# Editing a nanobody against a DinB family protein

The target is a DinB family protein from the Bacteroidota/Chlorobiota group.

Target sequence: MNRPQPDEHAPFYKGYIETVADDVIDELETQAHAFPDFLKALPPEKADYAYAEEKWTLKELLGHIIDTERIMTYRILCISRQDPTPLPGFDENEYVKKSSYLNQDFGKLIEEFGVLRRANLYLFRSLQESELSYRGMANNCTVSVRALLFIIAGHVNHHRRIITERYL

Starting nanobody, numbered sequentially rather than by an antibody scheme: QVQLVESGGGMVQPGGSLRLSCAASGFTDKDYSDSWVRRAPGKGPEWVSYIDSKDGDVLYADSVKGRFTISRDNAKNTLYLQMNSLKPEDTALYYCARNKDFLIGQLYWGQGTQVTVSS

Modelled complex:
Amino acid sequence: MNRPQPDEHAPFYKGYIETVADDVIDELETQAHAFPDFLKALPPEKADYAYAEEKWTLKELLGHIIDTERIMTYRILCISRQDPTPLPGFDENEYVKKSSYLNQDFGKLIEEFGVLRRANLYLFRSLQESELSYRGMANNCTVSVRALLFIIAGHVNHHRRIITERYL
Amino acid sequence: QVQLVESGGGMVQPGGSLRLSCAASGFTDKDYSDSWVRRAPGKGPEWVSYIDSKDGDVLYADSVKGRFTISRDNAKNTLYLQMNSLKPEDTALYYCARNKDFLIGQLYWGQGTQVTVSS
Repeated sequence: MNRPQPDEHAPFYKGYIETVADDVIDELETQAHAFPDFLKALPPEKADYAYAEEKWTLKELLGHIIDTERIMTYRILCISRQDPTPLPGFDENEYVKKSSYLNQDFGKLIEEFGVLRRANLYLFRSLQESELSYRGMANNCTVSVRALLFIIAGHVNHHRRIITERYL
Repeated sequence: QVQLVESGGGMVQPGGSLRLSCAASGFTDKDYSDSWVRRAPGKGPEWVSYIDSKDGDVLYADSVKGRFTISRDNAKNTLYLQMNSLKPEDTALYYCARNKDFLIGQLYWGQGTQVTVSS
């Protein structure tokens, strides 16, 4: 799959996109198993751990990853259907704050990520080259369907690195 | 509390120059990216320029390449946009924005500074 051009996304997504191999569908498929396996291998007590007072616990971080995939997949759906309606941003901190993630079992959240990704892969695999090139407005930024796929994968890669570097 | 404050806007003739500043305060993270975004009358936001704090990479919109220069003074925690060869179509409200901690949807915005390019 061709990589997104710089005009296919806001520049702050560059760091996520750069972590993703050219075959983004293969990477998204691999993450469906590899990221849950990585999370299951963490010490169980880390689920409620935050590396600093104002940072998320691992439960909250995983909840944020789940929230983000839902939002980005909805953007993919709308834009791939050529819906011209501008799509809103979201306040990721408020979403986590207003959620029940801290009250949920970490193992169940890991399962939810895996199920969510596997369901989304049906949509992702169905996308044709013309659909990948469609652009829409989301969070006041132009973004392509292609870029959104790379952002979903890169967001997981980014947070896996953060967990390794700061939570362990 | 975090804050971004823009300054340096004003009226200028076509072909003139301005330098915008954005003072950042209250931010504690080392990894971030900064941008200049403009909103012309009746138009949506346009990402004008971007700088990454980590590797110093810069990007420019095609419409401003060669005329605008983004820079950062880390000692003053201040972002700059040098705007040269200004055109009437550069008239807009200019905002600075910061993406903190590489979070995907969280942007911090300043209040904006007006740039008006007219004869």

All structures and binding effects here are model predictions, so experiments might show something different.

## 1. p.Ile104Leu

The first mutant carries p.Ile104Leu in the binder's CDR3, and predicted affinity is essentially unchanged. Ile104 lies against target Tyr13, Tyr16, Thr68, Met72, Ile151 and His155, with a backbone hydrogen bond to Glu92. Leucine gives up Thr68 and Ile151 but adds a backbone hydrogen bond to Tyr13, while binder Gly105 gains one to target Asn139. The gains and losses plausibly cancel, and the starting design remains the incumbent.

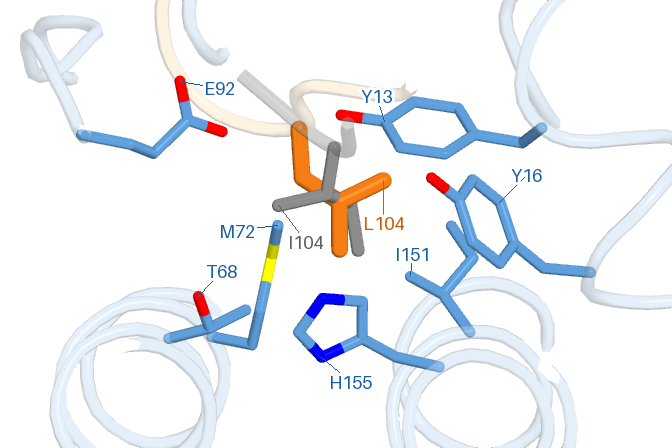
Close-up of p.Ile104Leu, with the old side chain gray, the new one orange and target residues, including Tyr13, Tyr16 and Met72, blue. Throughout, dashed lines are the polar contacts of just the one model drawn; a bond that most other predictions lack is treated as absent in the text.

## 2. p.Leu107Tyr

With p.Leu107Tyr in CDR3, predicted affinity falls. Binder Leu107 makes a hydrophobic contact with target Phe12. Tyrosine could in principle stack on that ring, but the mutant cannot be placed reliably on the target. Its larger, stiffer side chain may fit less well, and leucine stays.

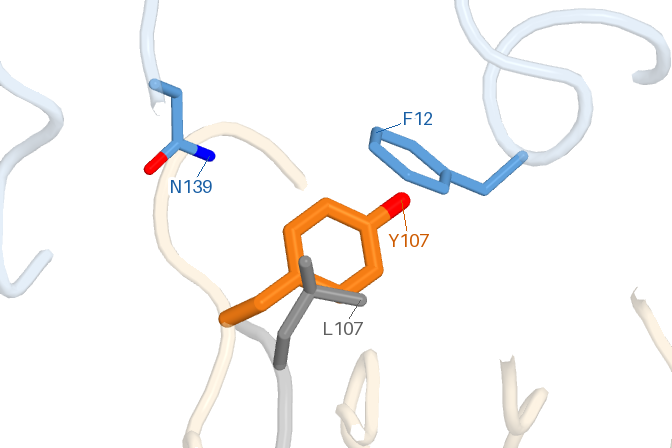
The p.Leu107Tyr edit beside target Phe12 and Asn139.

## 3. p.Ile104Gln

The CDR3 edit p.Ile104Gln is computed to be unfavorable. Isoleucine sits among target side chains that include Tyr13, Tyr16, Met72 and Ile151, whereas the glutamine mutant has no dependable pose. A likely cost is burying a polar amide in largely hydrophobic surroundings, which leucine avoids. The incumbent is unchanged.

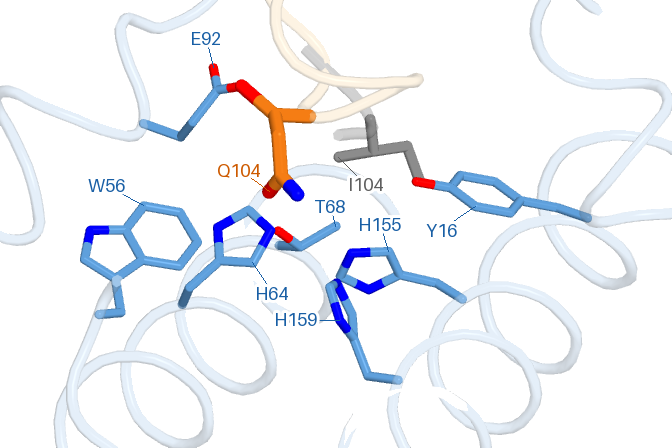
View of p.Ile104Gln with target residues including Tyr16, Thr68, Glu92 and His155.

## 4. p.Tyr50Ile

In CDR2, p.Tyr50Ile gives a poorer predicted binder. Binder Tyr50 rests against target Pro11 and Phe12, and aromatic rings are good partners for both. Branched isoleucine probably cannot replace that flat face, although the mutant's placement is too uncertain to confirm this. Tyrosine is retained.

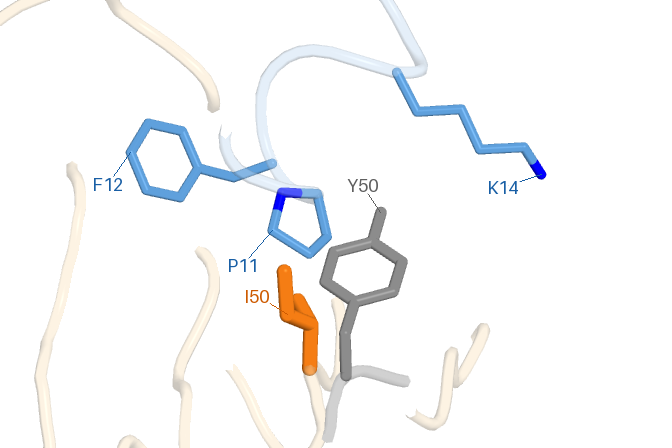
Target Pro11, Phe12 and Lys14 around p.Tyr50Ile.

## 5. p.Asp29Ile

Predicted affinity is lower after p.Asp29Ile in CDR1. In the incumbent, Asp29 forms a salt bridge with target Lys55, a loop residue. Isoleucine has no charge to offer the lysine, which may explain the loss, but no trustworthy complex emerges to check against. The edit is dropped.

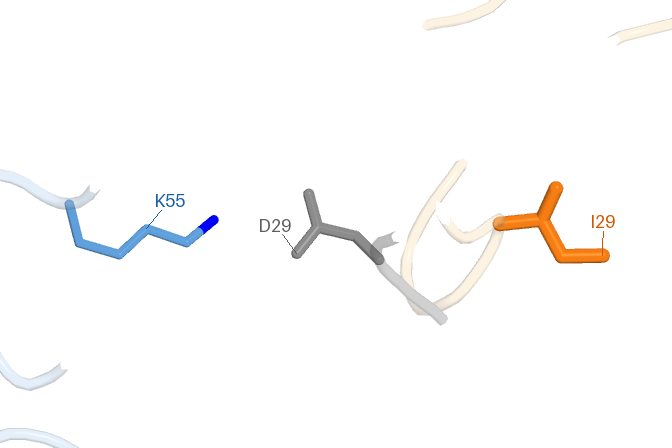
The p.Asp29Ile mutant laid onto the earlier design's pose, with target Lys55.

## 6. p.Ile104Pro

Back in CDR3, p.Ile104Pro makes predicted affinity rise. In place of isoleucine's broad contacts and its backbone hydrogen bond to target Glu92, proline sits against target Phe12 and Tyr13 and hydrogen-bonds through its backbone to Asn139. Nearby, binder Gln106 gains hydrogen bonds to target Asp91 and Glu92, while framework Trp47 loses touch with target Ala10.

Proline keeps the position nonpolar and restricts the backbone, so it may hold the loop in a shape that serves its neighbors. This mutant becomes the incumbent.

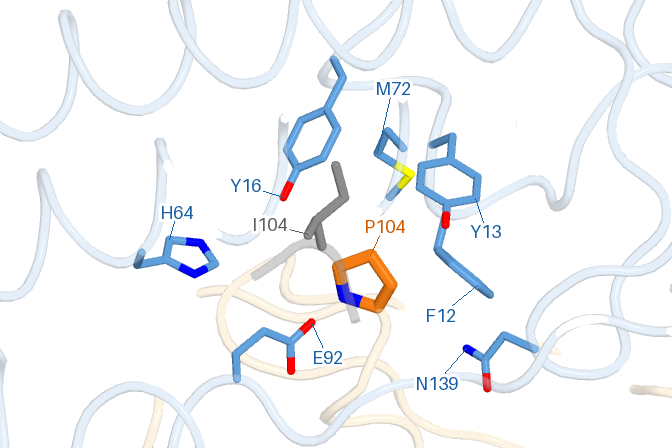
Close-up of p.Ile104Pro among target residues including Phe12, Tyr13, Glu92 and Asn139.

## 7. p.Gln106Asn

Shortening a CDR3 side chain with p.Gln106Asn lowers predicted affinity. Binder Gln106 hydrogen-bonds to target Asp91, Glu92 and Asn93, but asparagine keeps only the bond to Asn93. The amide is the same, so the missing methylene probably costs it reach. A new contact between binder Pro104 and target Tyr16 does not compensate, and glutamine stays.

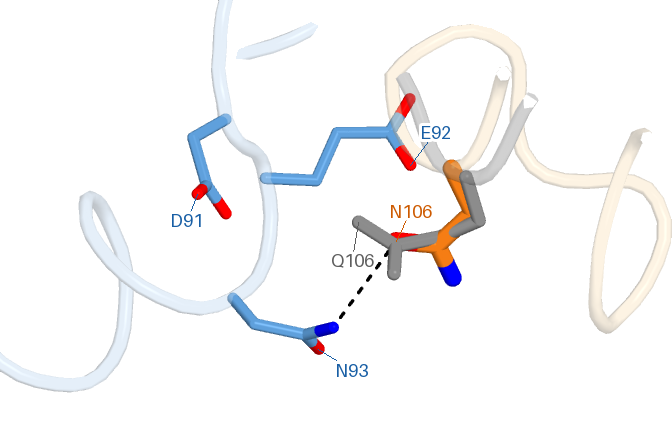
The p.Gln106Asn edit alongside target Asp91, Glu92 and Asn93.

## 8. p.Asp31Asn

The CDR1 mutant p.Asp31Asn is a far poorer predicted binder. Binder Asp31 forms a salt bridge with Arg166 on a target helix, and with asparagine the binding mode becomes uncertain. Because the two side chains are nearly the same size and shape, the negative charge is probably what matters. The incumbent keeps Asp31.

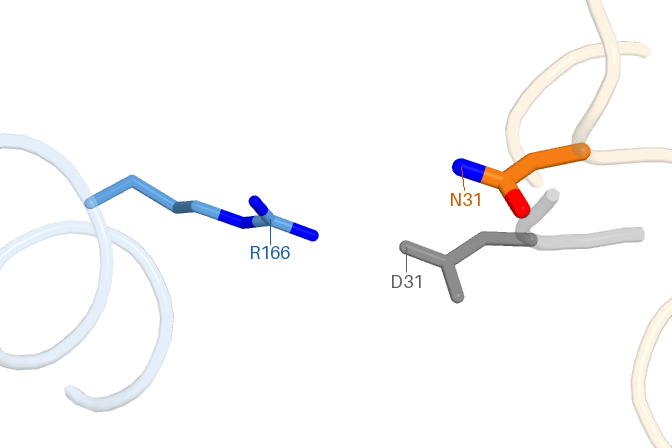
View of p.Asp31Asn with target Arg166.

## 9. p.Gly105Ile

Predicted affinity falls steeply with p.Gly105Ile in CDR3. Binder Gly105 uses its backbone to hydrogen-bond to target Glu92, and the mutant yields no reliable arrangement to compare. A bulky, branched hydrocarbon may crowd this spot or disturb the loop without offering any polar interaction in return. The edit is not carried forward.

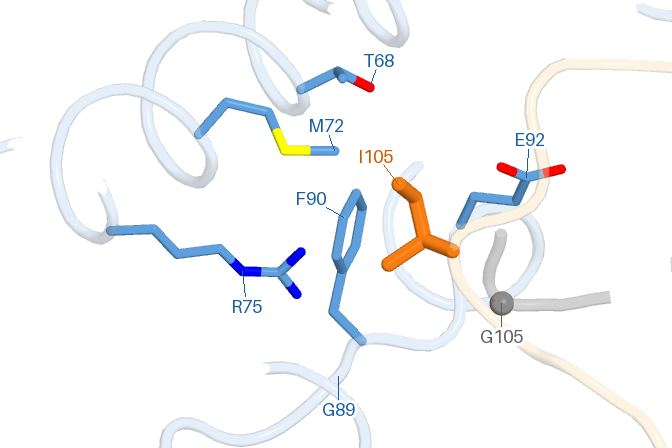
Target residues including Met72, Arg75, Phe90 and Glu92 around p.Gly105Ile.

## 10. p.Asn99Ser

Near the start of CDR3, p.Asn99Ser is computed to be strongly unfavorable. Binder Asn99 touches target Phe12, while the serine mutant's contacts cannot be established. The shorter side chain might leave a gap or support the loop less well, but that contact alone does not explain so large a loss. Asparagine remains.

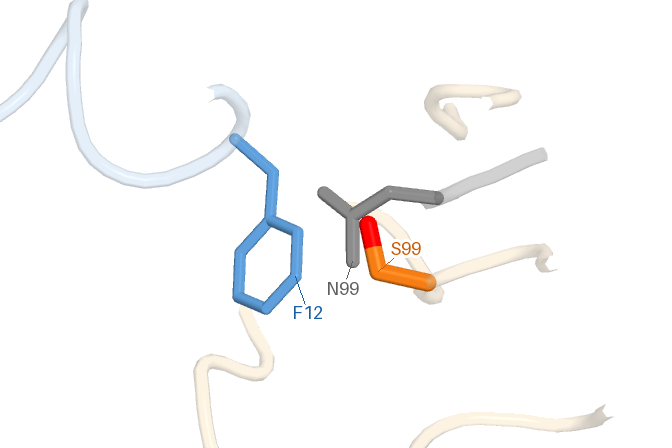
The p.Asn99Ser edit next to target Phe12.

## 11. p.Leu107Glu

After p.Leu107Glu in CDR3, predicted affinity is much lower. Leucine covers part of target Phe12, and the glutamate mutant finds no convincing position on the target. A carboxylate is costly to strip of water and is a poor partner for an aromatic face. Together with the tyrosine result, this suggests a preference for an aliphatic side chain, and Leu107 stays.

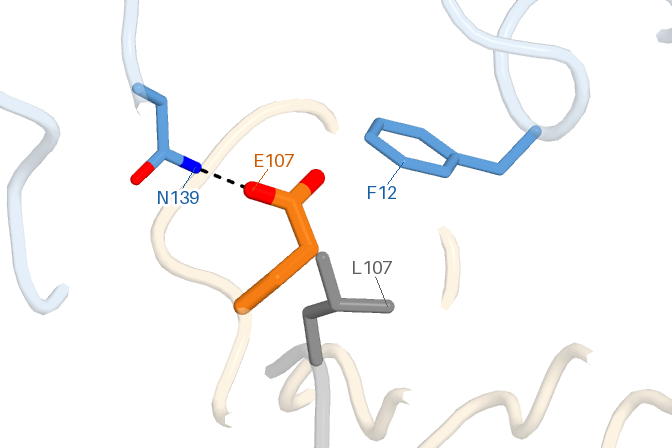
Close-up of p.Leu107Glu with target Phe12 and Asn139.

## 12. p.Gln106Tyr

The CDR3 edit p.Gln106Tyr produces a much poorer predicted binder. Glutamine's hydrogen bonds to target Asp91, Glu92 and Asn93 give way to packing against Phe90 and Asp91, plus backbone hydrogen bonds with Phe90 and Glu92. Binder Pro45, Trp47 and Pro104 also pick up target Met137, Ala10 and Met72, respectively.

The added contacts apparently cannot replace glutamine's polar network, a reading that also fits the asparagine mutant. The incumbent stands.

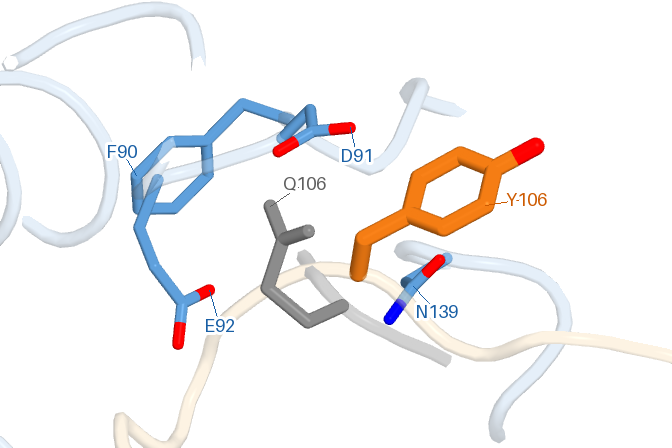
View of p.Gln106Tyr, with the old binder laid onto the new pose, near target Phe90, Asp91, Glu92 and Asn139.

## 13. p.Gly105Arg

With p.Gly105Arg in CDR3, predicted affinity falls sharply. The complex is too uncertain to tell whether glycine's backbone hydrogen bond to target Glu92 survives. Arginine might seem a natural partner for that glutamate, but it is long, and target Arg75 is also in the vicinity. Crowding or charge repulsion could be responsible, and the edit is discarded.

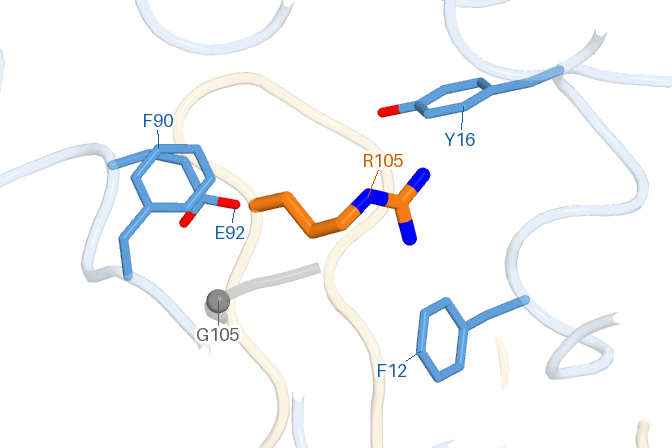
The p.Gly105Arg mutant laid onto the earlier design's pose, with target Phe12, Tyr16, Phe90 and Glu92.

## 14. p.Gly105Asp

At the same position, p.Gly105Asp makes predicted affinity rise sharply. Aspartate keeps the backbone hydrogen bond to target Glu92 and adds a salt bridge with Arg75. It also hydrogen-bonds to the backbone of target Phe90, lies against Phe90 and Asn139, and bonds to Asn139 through its own backbone. These gains seem to outweigh having the negative Glu92 close by.

Elsewhere, binder Pro45 and Trp47 gain contacts with target Met137 and Ala10, and binder Pro104 adds a backbone hydrogen bond to target Tyr13. Binder Lys54 is no longer near the like-charged target Arg161, although binder Asp101 loses a salt bridge with target Lys55 and binder Phe102 leaves target His158.

The isoleucine and arginine results therefore do not mean that glycine is required. The site appears to suit a short, negative side chain, and this mutant becomes the incumbent, carrying Pro104 and Asp105.

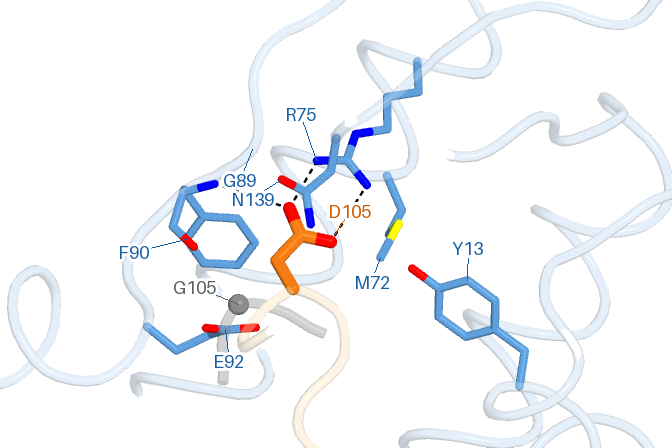
Close-up of p.Gly105Asp among target residues including Arg75, Phe90, Glu92 and Asn139.

## 15. p.Leu103Tyr

The CDR3 edit p.Leu103Tyr is computed to be unfavorable. Binder Leu103 nestles against target Trp56, His64 and Glu92. Tyrosine keeps Trp56 and Glu92 but trades His64 for Asn93, suggesting that the ring cannot settle where leucine does. Leucine is kept.

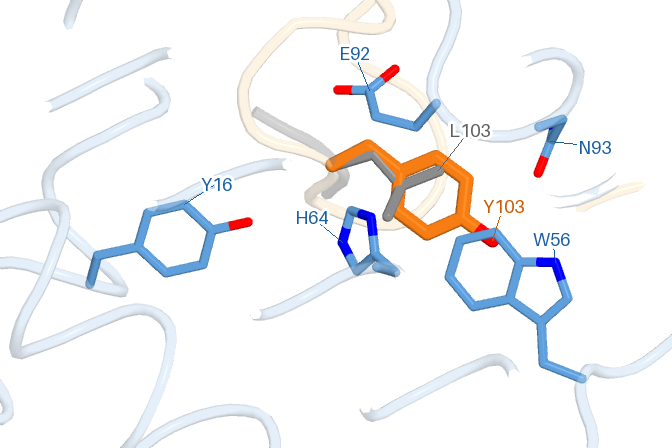
Target Tyr16, Trp56, His64, Glu92 and Asn93 around p.Leu103Tyr.

## 16. p.Leu103Trp

A larger ring, from p.Leu103Trp, leaves predicted affinity far lower than the incumbent's. Of leucine's target partners only Glu92 remains, with Trp56 and His64 both lost. Binder Gln106 also loses its hydrogen bond to target Glu92, and binder Leu59 its contact with target Lys14. Binder Asp105 is no longer close to Glu92's charge, but any relief is insufficient. Tryptophan is probably too bulky, so Leu103 stays.

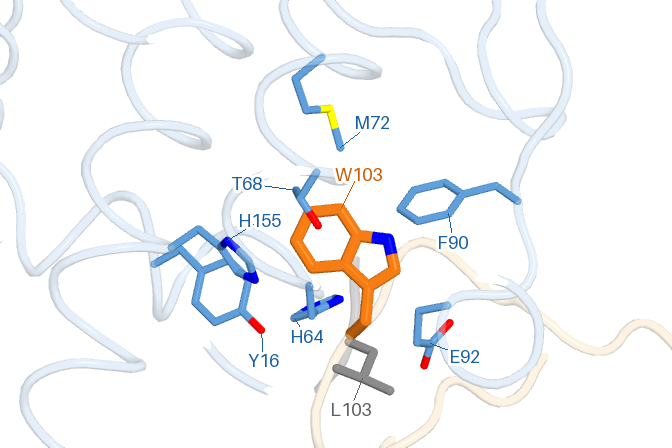
The p.Leu103Trp edit with target residues including Tyr16, His64 and Glu92.

## 17. p.Asn99His

The CDR3 mutant p.Asn99His is a poorer predicted binder. Histidine touches target Phe12 as asparagine does, so the direct contact does not explain the difference. Farther along the loop, binder Phe102 gains a backbone hydrogen bond to target His159, while Pro104 loses contact with target Glu92 and Gln106 its hydrogen bond to target Asp91. Position 99 may therefore help set the loop's shape, which would also fit the serine result. The incumbent is retained.

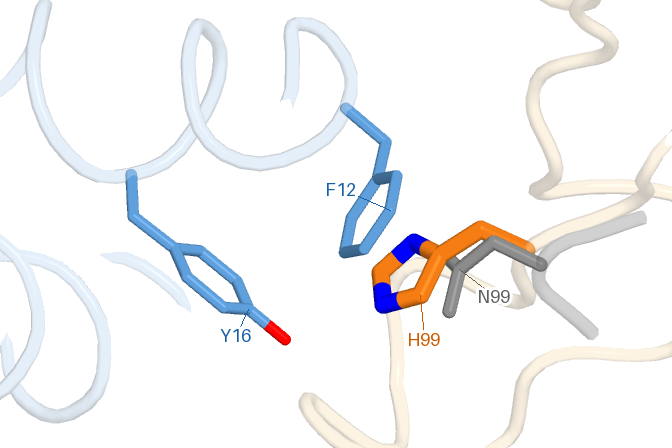
View of p.Asn99His with target Phe12 and Tyr16.

## The final design and what this target wants

The best design overall is mutant 14, which combines p.Ile104Pro and p.Gly105Asp. Its predicted affinity is far higher than the starting nanobody's, and its interface is modelled with confidence.

Final sequence: QVQLVESGGGMVQPGGSLRLSCAASGFTDKDYSDSWVRRAPGKGPEWVSYIDSKDGDVLYADSVKGRFTISRDNAKNTLYLQMNSLKPEDTALYYCARNKDFLPDQLYWGQGTQVTVSS

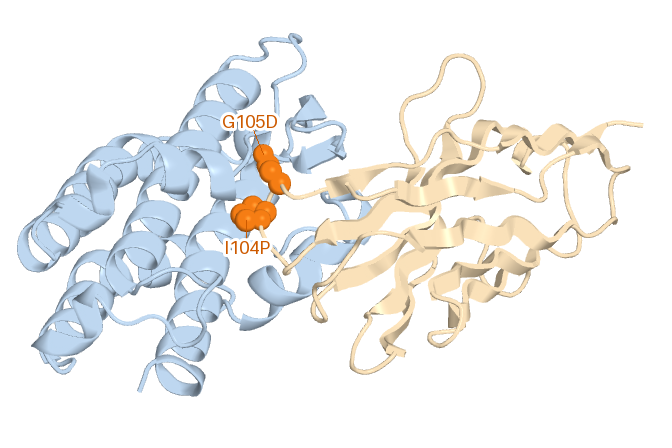
The whole final complex, with the target pale blue, the binder pale orange and the side chains from p.Ile104Pro and p.Gly105Asp as orange spheres.

The predictions favor a closely fitted CDR3. At binder position 103, they prefer leucine to large aromatics against target Trp56 and His64. Position 104 does best with a nonpolar residue, especially proline, which in the final complex meets target Tyr16, Met72, Glu92 and His155. Position 105 favors aspartate, paired with target Arg75 and the Phe90 backbone, over glycine, isoleucine or arginine. At 106, glutamine has the reach to hydrogen-bond to target Asp91 and Glu92.

Target Pro11 and Phe12 form another patch, covered by binder Trp47 and Tyr50, with binder Asn99 and Leu107 also against Phe12. Here the predictions favor an aromatic at 50, asparagine at 99 and an aliphatic side chain at 107, while Trp47 is untested. They also favor a negative charge at binder position 31, facing target Arg166. Binder Asp29 is preferred to isoleucine in the starting design, though its salt bridge is absent from the final complex, and the bridge from binder Asp57 to target Lys14 is present but untested.

The edits computed to be unfavorable suggest what to avoid: neutralizing the CDR1 aspartates, putting polar or charged groups against hydrophobic target surfaces, shortening Asn99 or Gln106, and adding bulky side chains to CDR3, even when they appear to make more contacts.